The surface in question is a largely helical face of an HTH tetR-type domain-containing protein from unclassified Bacteroidota. Two stretches of the chain, well apart in sequence, present a mixture of hydrophobic, polar and charged side chains to a 78-residue minibinder.

Target sequence: MENEKSNILNRVCSLYNNFGIKSITMDDVSRELGISKKTLYEHFKDKDDLVSQVFEFERKNVLKNLCEAVSSAQNAIHELFLINKYFSDKIKNFNPNVDFDLKKYHYKVYEKHKAKVIENMYSYILANLNKGIKEKLYRNDFNPEFIARLHVSRIISIQHSGVFTREELLEKSTHRELIIYHVRGIATKEGIKVLEKELKNE

Starting binder: GESLDEKIEELKELLERASSKEDWSELFDILFELDKEELKEVYEVFVERFPDDPEALRRFRTAFSFLYDPPEDDEDDR

Co-folded model of the target and the binder:
Amino acid sequence: MENEKSNILNRVCSLYNNFGIKSITMDDVSRELGISKKTLYEHFKDKDDLVSQVFEFERKNVLKNLCEAVSSAQNAIHELFLINKYFSDKIKNFNPNVDFDLKKYHYKVYEKHKAKVIENMYSYILANLNKGIKEKLYRNDFNPEFIARLHVSRIISIQHSGVFTREELLEKSTHRELIIYHVRGIATKEGIKVLEKELKNE
Amino acid sequence: GESLDEKIEELKELLERASSKEDWSELFDILFELDKEELKEVYEVFVERFPDDPEALRRFRTAFSFLYDPPEDDEDDR
């Protein structure tokens, strides 16, 4: 059961996703949620604090949902495809004004949030590499820490380099191609068989 | 707050009873409160303690991988 703060955070997350961040004042939040300004300020020092806690709340929710999504994974390669499926289903409803507003008007929150997301991605990819090595689906002739950073770097570059259009980033195939490229670069012969089985089941 | 030993015991109870998404969500709520040293300690306890439920252990390891670098010695190369 959610507490009052978590309920507020969830509802503000929806509000920001619909309208962006800049246009929504603390007064607007109070009015739209039907709570007093006193109640709102009991939980949040100011708008920056509310924004910060909304993004931290959402980051944690994404991690919980990813873990649930991959709970049925049969191997390290299957995990990557389950993660891709989760993000492919969710990215279609992303409001780009949220990203723009966060970066422009709440830059300290943006930097902290980005750093935590990168840390979570690196930690997971490294764990996945080690799992696949133990399963003998990935080779053990590479540096897992280096490859994890390389894969995270590629994920970030696709989204932020300007090389891909926004329309390409929304296509289901774009991140799928990155996963295929990554796995083919590190897989054993058995790993390739598993990859090709996953490609048929997609 | 709650001590690490109390959190470990709560996690054990949740894992022994876990068969649903809500139980795993409660587990994550506890794990998000832990620092890196605490996460390492919890990981070692649970990898050793749940040999009879491979699905629960697999779910735990997957969740843990998002929160903590897996058993690699990152301190050697700082």

All structures here come from modelling, and all binding effects are computed from those models rather than measured. Each round changes the best binder so far, called the incumbent. At first that is the starting design, which the modelling cannot place confidently on the target.

## Round 1: position 65

For the p.Ser65Tyr variant, the predicted strength of binding shrinks. The change puts a bulky aromatic ring in place of a small polar side chain in binder helix 4. Neither version has a dependable pose, so no contact can explain the loss. Ser65 stays.

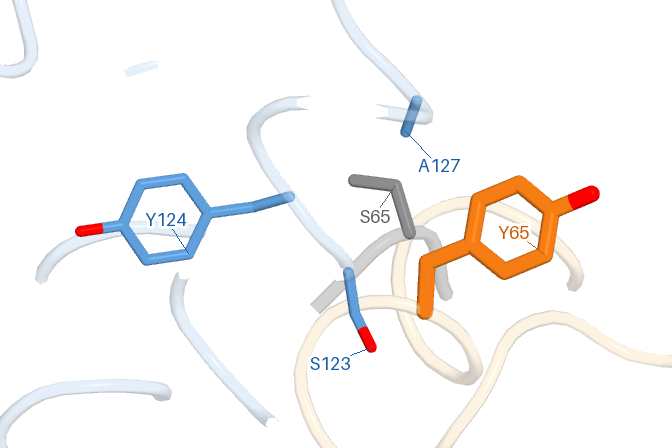
The p.Ser65Tyr change near target Ser123, Tyr124 and Ala127, with the old side chain in gray, the new one in orange and target residues in blue. Throughout, dashed lines are the polar contacts of just the one model drawn; the text counts only contacts that most of the models share.

## Round 2: position 58

The p.Arg58Asn variant roughly matches the incumbent in predicted binding. The shorter, uncharged Asn58 in helix 4 only grazes target Lys131, and the incumbent offers no reliable pose for comparison. Arg58 is retained.

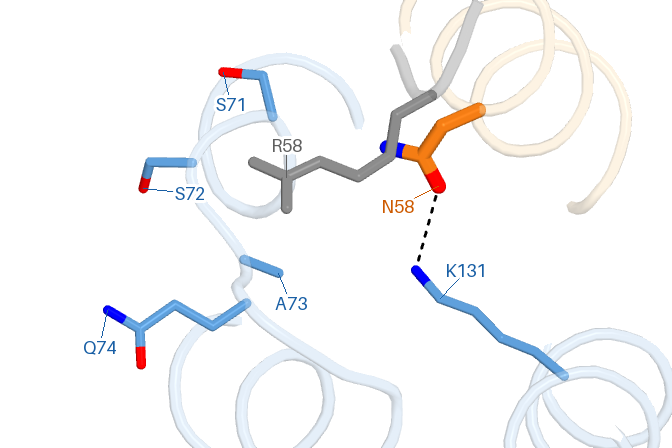
The p.Arg58Asn change with target Ser71, Ala73 and Lys131.

## Round 3: positions 28 and 75

Setting p.Phe28Met with p.Glu75Tyr against the incumbent, the predicted advantage goes to the variant. A pose now emerges. Met28, in binder helix 2, rests on target Leu63, Lys64 and Cys67, while Tyr75, in helix 5, lies against target Asn130.

A flexible methionine may fit this patch more easily than a rigid ring, and tyrosine offers a broader packing surface than glutamate. Their contributions cannot be separated, and both carry forward.

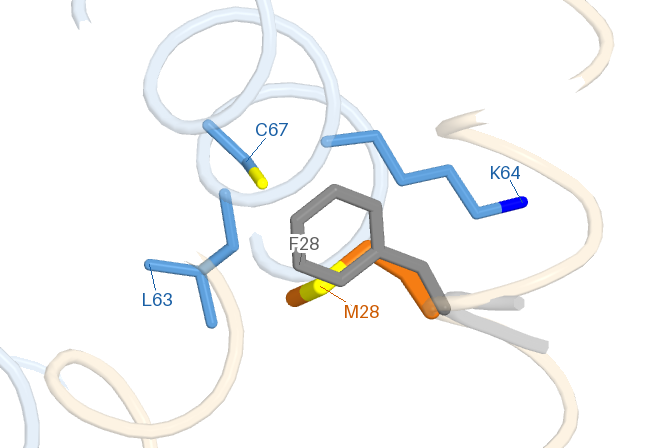
The p.Phe28Met change with target Leu63, Lys64 and Cys67.

## Round 4: position 69

With p.Asp69Val, predicted binding grows much stronger. In this binder loop, aspartate only brushes target Tyr122, Ser123 and Leu126, whereas valine packs against Ser123 and Leu126. A carboxylate is costly to remove from water without a partner, so a small hydrophobic group probably suits the spot better. Val69 joins the incumbent.

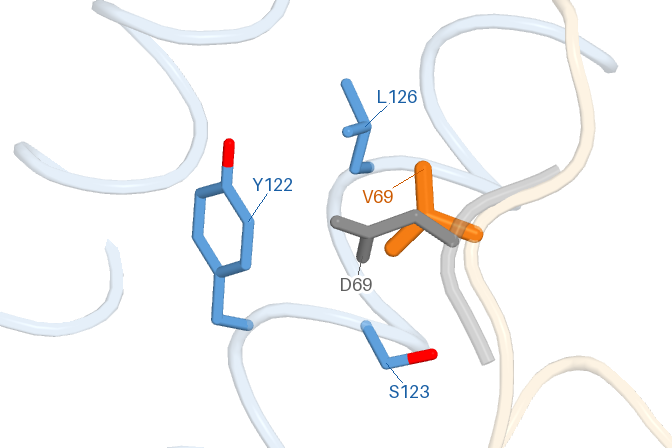
The p.Asp69Val change with target Tyr122, Ser123 and Leu126.

## Round 5: positions 28 and 63

The pair p.Met28Ser and p.Ala63Gln falls far short of the incumbent in predicted binding. Binder Met28 covers target Lys64 and Cys67, but serine reaches only Lys64. Gln63, in helix 4, presses on Cys67, which alanine hardly reaches.

The pose also shifts, and binder Trp24 loses its hold on target Cys67, Glu68 and Ser71. Either change could be responsible, and neither is kept.

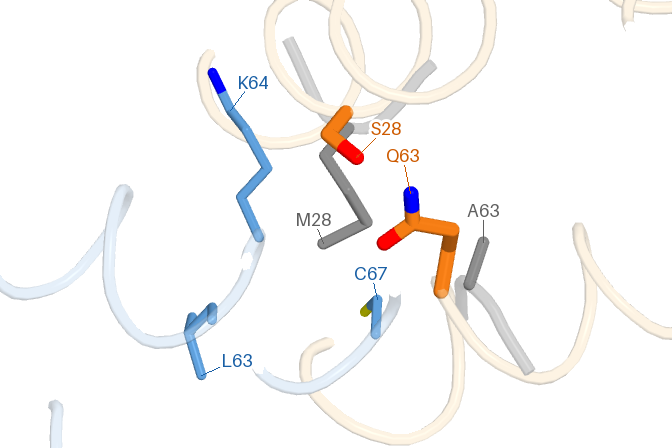
The p.Met28Ser and p.Ala63Gln changes with target Leu63, Lys64 and Cys67.

## Round 6: position 64

Between p.Phe64Trp and the incumbent, the prediction is about a tie. Either ring in helix 4 only skims target Ser123, so extra bulk seems to find little to pack against. A backbone hydrogen bond appears between binder Val69 and target Ser123 without a clear benefit. Phe64 remains.

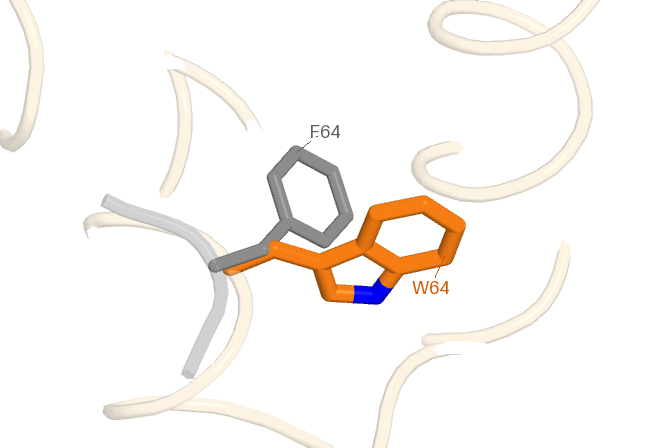
The p.Phe64Trp change, with no target residue close enough to be drawn.

## Round 7: positions 32 and 66

For the variant carrying p.Phe32His and p.Phe66Ser, predicted binding weakens sharply, and the pose is no longer trustworthy. In the incumbent, Phe32 of helix 2 lies on target Lys60, Leu63 and Lys64. Phe66 of helix 4 nestles among target Leu63, Leu66, Cys67, Val70 and Tyr124, with a backbone hydrogen bond to Asn120.

Making both positions polar probably strips the interface of its hydrophobic core, though each one's share is unknown. Both phenylalanines stay.

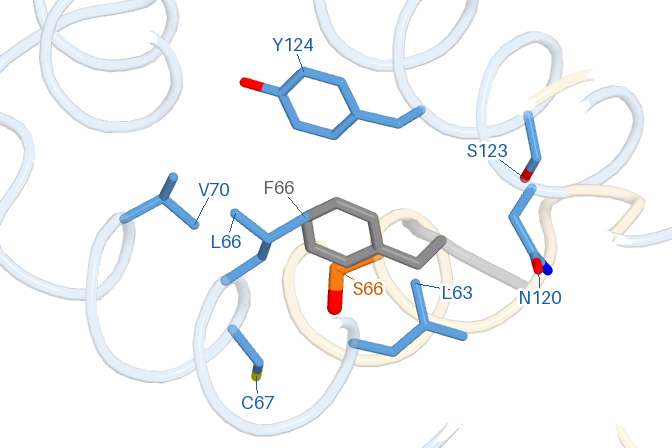
The p.Phe66Ser change, with the variant laid onto the earlier design's pose, among target Leu63, Leu66, Cys67, Val70 and Tyr124.

## Round 8: positions 25 and 28

Together, p.Ser25Trp and p.Met28Tyr underperform the incumbent in predicted binding. In helix 2, Trp25 gives up serine's hydrogen bond to target Lys64 and packs on Lys64, Asn65 and Glu68. Tyr28 keeps methionine's partners and adds packing and a hydrogen bond with target Glu68. Salt bridges also form from binder Glu33 to target Lys60 and from binder Arg59 to target Glu68.

Yet binder Trp24 again comes away from target Cys67, Glu68 and Ser71. The larger neighbours may crowd it out, at a cost the new contacts do not repay. The pair is dropped.

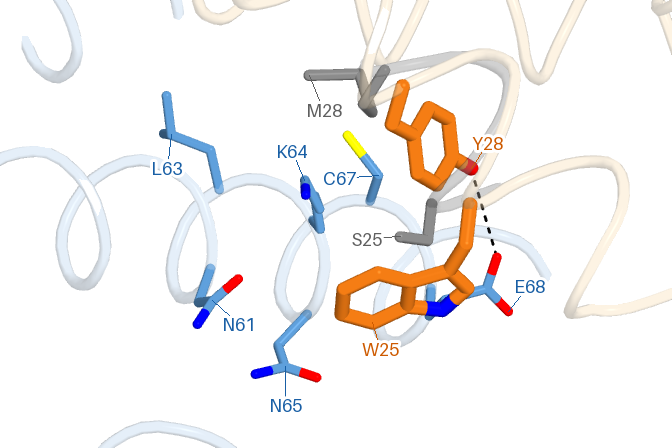
The p.Ser25Trp and p.Met28Tyr changes with target Lys64, Asn65, Cys67 and Glu68.

## Round 9: position 67

Comparing p.Leu67Glu with the incumbent, the predicted advantage lies with the incumbent. Both side chains in helix 4 make only glancing contact with target Leu63, Asn120 and Ser123. Glutamate also approaches target Arg59 but forms no salt bridge. An unpaired charge beside the hydrophobic patch may be the cost, even though binder Met28 gains packing on target Leu63. Leu67 stays.

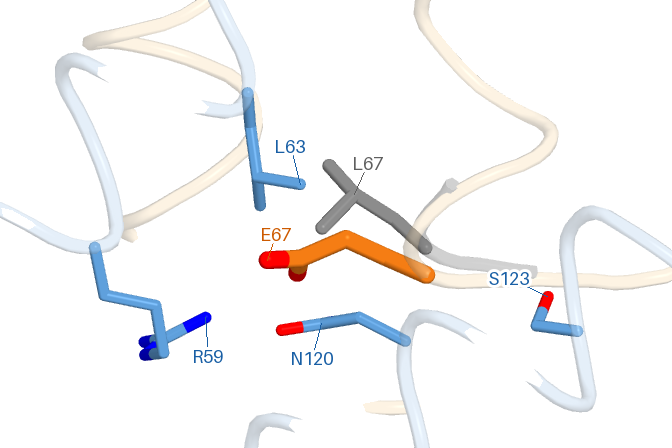
The p.Leu67Glu change with target Arg59, Leu63, Asn120 and Ser123.

## Round 10: position 76

With p.Asp76Asn, the predicted strength of binding persists. Aspartate in helix 5 rests against target Lys134, while the neutral asparagine has no lasting contact. That interaction apparently contributes little, and Asp76 is left in place.

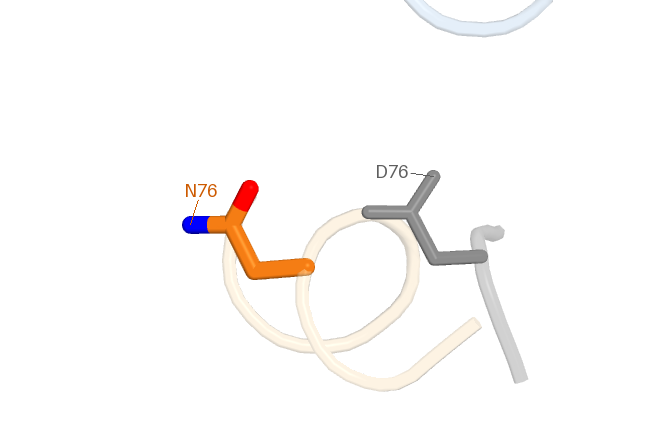
The p.Asp76Asn change, with the old binder laid onto the new pose and no target residue close enough to be drawn.

## Round 11: position 77

The p.Asp77Asn variant stands about level with the incumbent in predicted binding. Neither side chain in helix 5 touches the target consistently, so the charge probably matters little. Binder Leu67 picks up a backbone hydrogen bond to target Ser123, to no evident effect. The incumbent is unchanged.

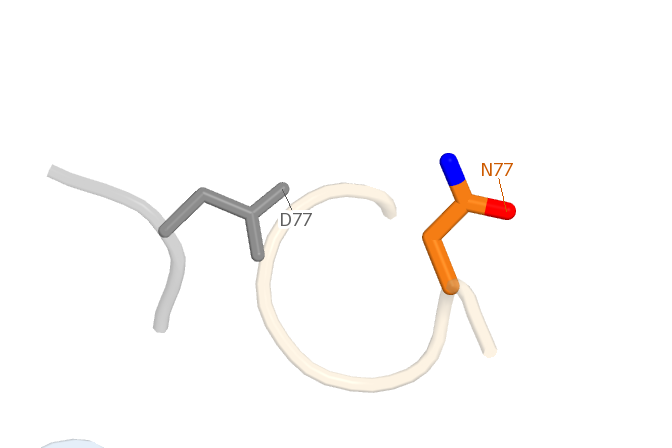
The p.Asp77Asn change, with the old binder laid onto the new pose and no target residue close enough to be drawn.

## Round 12: positions 32 and 77

In a contest of p.Phe32Tyr plus p.Asp77Gln against the incumbent, the prediction heavily favors the incumbent. Tyr32 hydrogen bonds to target Glu56 and Arg59 and packs on them and Lys60, but leaves Leu63 and Lys64. Gln77 just reaches target Lys134.

Since position 77 tolerates asparagine, suspicion falls on the tyrosine, whose hydroxyl may draw the ring off its hydrophobic seat. This round does not isolate it, and both changes are discarded.

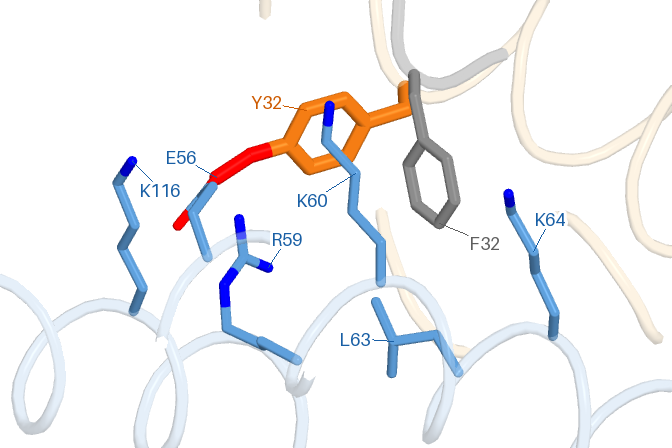
The p.Phe32Tyr change with target Glu56, Arg59, Lys60, Leu63 and Lys64.

## Round 13: positions 28 and 63

For p.Met28Ser combined with p.Ala63Leu, predicted binding drops steeply. As in round 5, binder position 63 gains packing on target Cys67, Ser28 loses it, and Trp24 parts from target Cys67, Glu68 and Ser71.

A hydrophobic residue at 63 thus does not rescue the serine variant. Both rounds shrink position 28 and enlarge position 63, so a gap, crowding or both could be at work. Met28 and Ala63 remain.

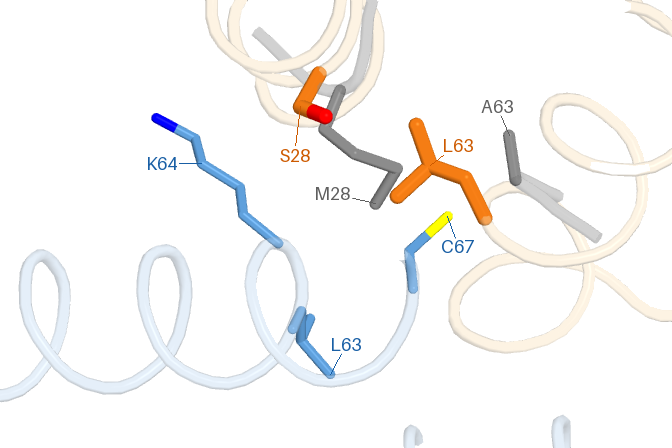
The p.Met28Ser and p.Ala63Leu changes with target Leu63, Lys64 and Cys67.

## Round 14: positions 34 and 67

The combination of p.Leu34Met and p.Leu67Val outperforms the incumbent in predicted binding. Binder position 34, in a loop, has no persistent target contact before or after. Val67 still brushes target Asn120 and Ser123 but no longer reaches Leu63. These contacts do not explain the gain, and neither change can be credited alone. Both carry forward.

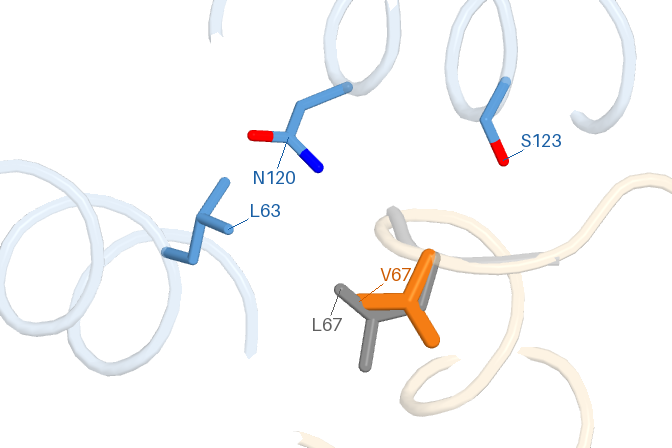
The p.Leu67Val change with target Leu63, Asn120 and Ser123.

## Round 15: position 32

For p.Phe32Asp versus the incumbent, the predicted advantage is overwhelmingly the incumbent's. Aspartate keeps contact with target Lys60 and forms a salt bridge with target Arg59, but abandons Leu63 and Lys64 and sits near the like charge of Glu56. Binder Met28 gains target Leu63, while binder Lys21 loses its hydrogen bond to Asn65 and Trp24 its packing on Glu68.

This change isolates position 32. Together with the histidine and tyrosine variants, it suggests that polar bonds cannot replace a nonpolar ring here. Phe32 stays.

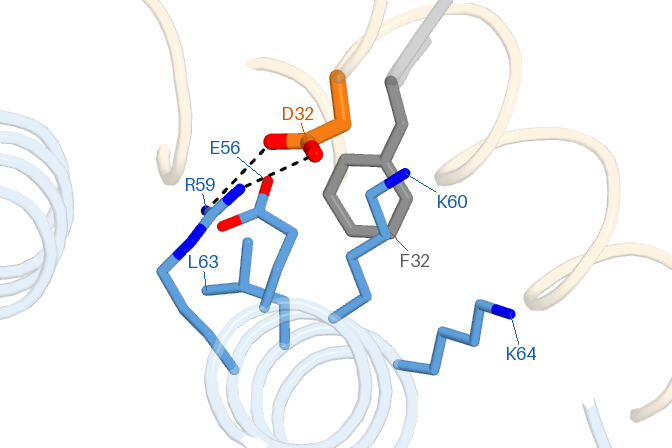
The p.Phe32Asp change with target Glu56, Arg59, Lys60, Leu63 and Lys64.

## Round 16: position 72

With p.Glu72Ala, predicted binding holds about steady. Neither residue in helix 5 maintains contact with the target, which fits the lack of effect. Glu72 is retained.

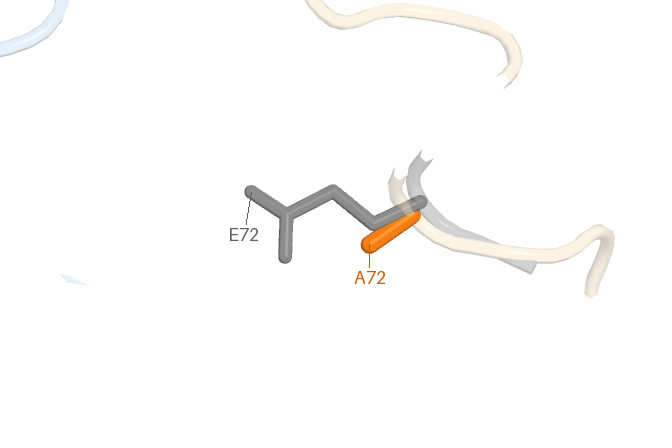
The p.Glu72Ala change, with no target residue close enough to be drawn.

## What this target wants

The best design overall is the round 14 incumbent, carrying p.Phe28Met, p.Leu34Met, p.Leu67Val, p.Asp69Val and p.Glu75Tyr. It has a confidently modelled interface and is predicted to bind far better than the start.

Final binder: GESLDEKIEELKELLERASSKEDWSELMDILFEMDKEELKEVYEVFVERFPDDPEALRRFRTAFSFVYVPPEDDYDDR

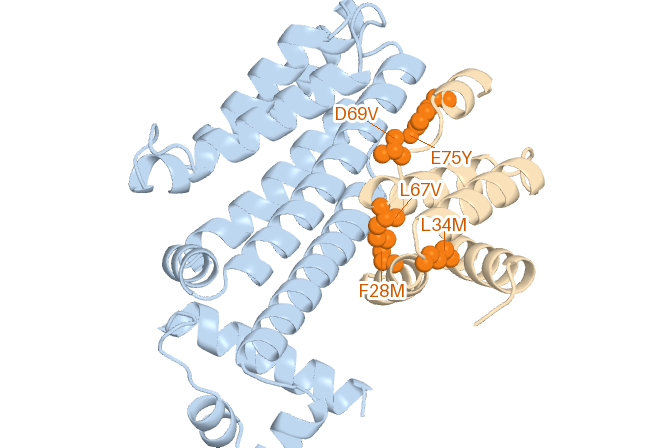
The whole final complex, with the target in pale blue, the binder in pale orange and side chains that differ from the start as orange spheres.

The predictions favor a hydrophobic core around target Leu63 and Cys67, supplied by binder Trp24, Met28, Phe32 and Phe66. That means large aromatics at 24 and 66, a flexible nonpolar chain at 28 and a plain phenyl ring at 32. On the other target stretch, they favor a small hydrophobe at binder 69, which ends up against Tyr122 and Ser123 and gives the clearest gain from a single change. Binder Tyr75 adds packing on target Asn130.

Polar contacts line the rim, though their individual worth is largely untested. Binder Ser25 and Asp29 engage target Lys64, while binder Lys21, Lys36 and Arg58 reach target Asn65, Glu119 and the Ser71 backbone, respectively. Backbone hydrogen bonds tie binder Ser65, Phe66 and Tyr68 to the target stretch from Asn120 to Tyr124. Binder positions 64, 72, 76 and 77 are indifferent to the single changes tried.

The predictions argue against polar groups at binder 32, negative charge at 67 or 69, and combinations at 25, 28 and 63 that pull Trp24 off the target. In these models, new hydrogen bonds and salt bridges do not make up for lost core packing.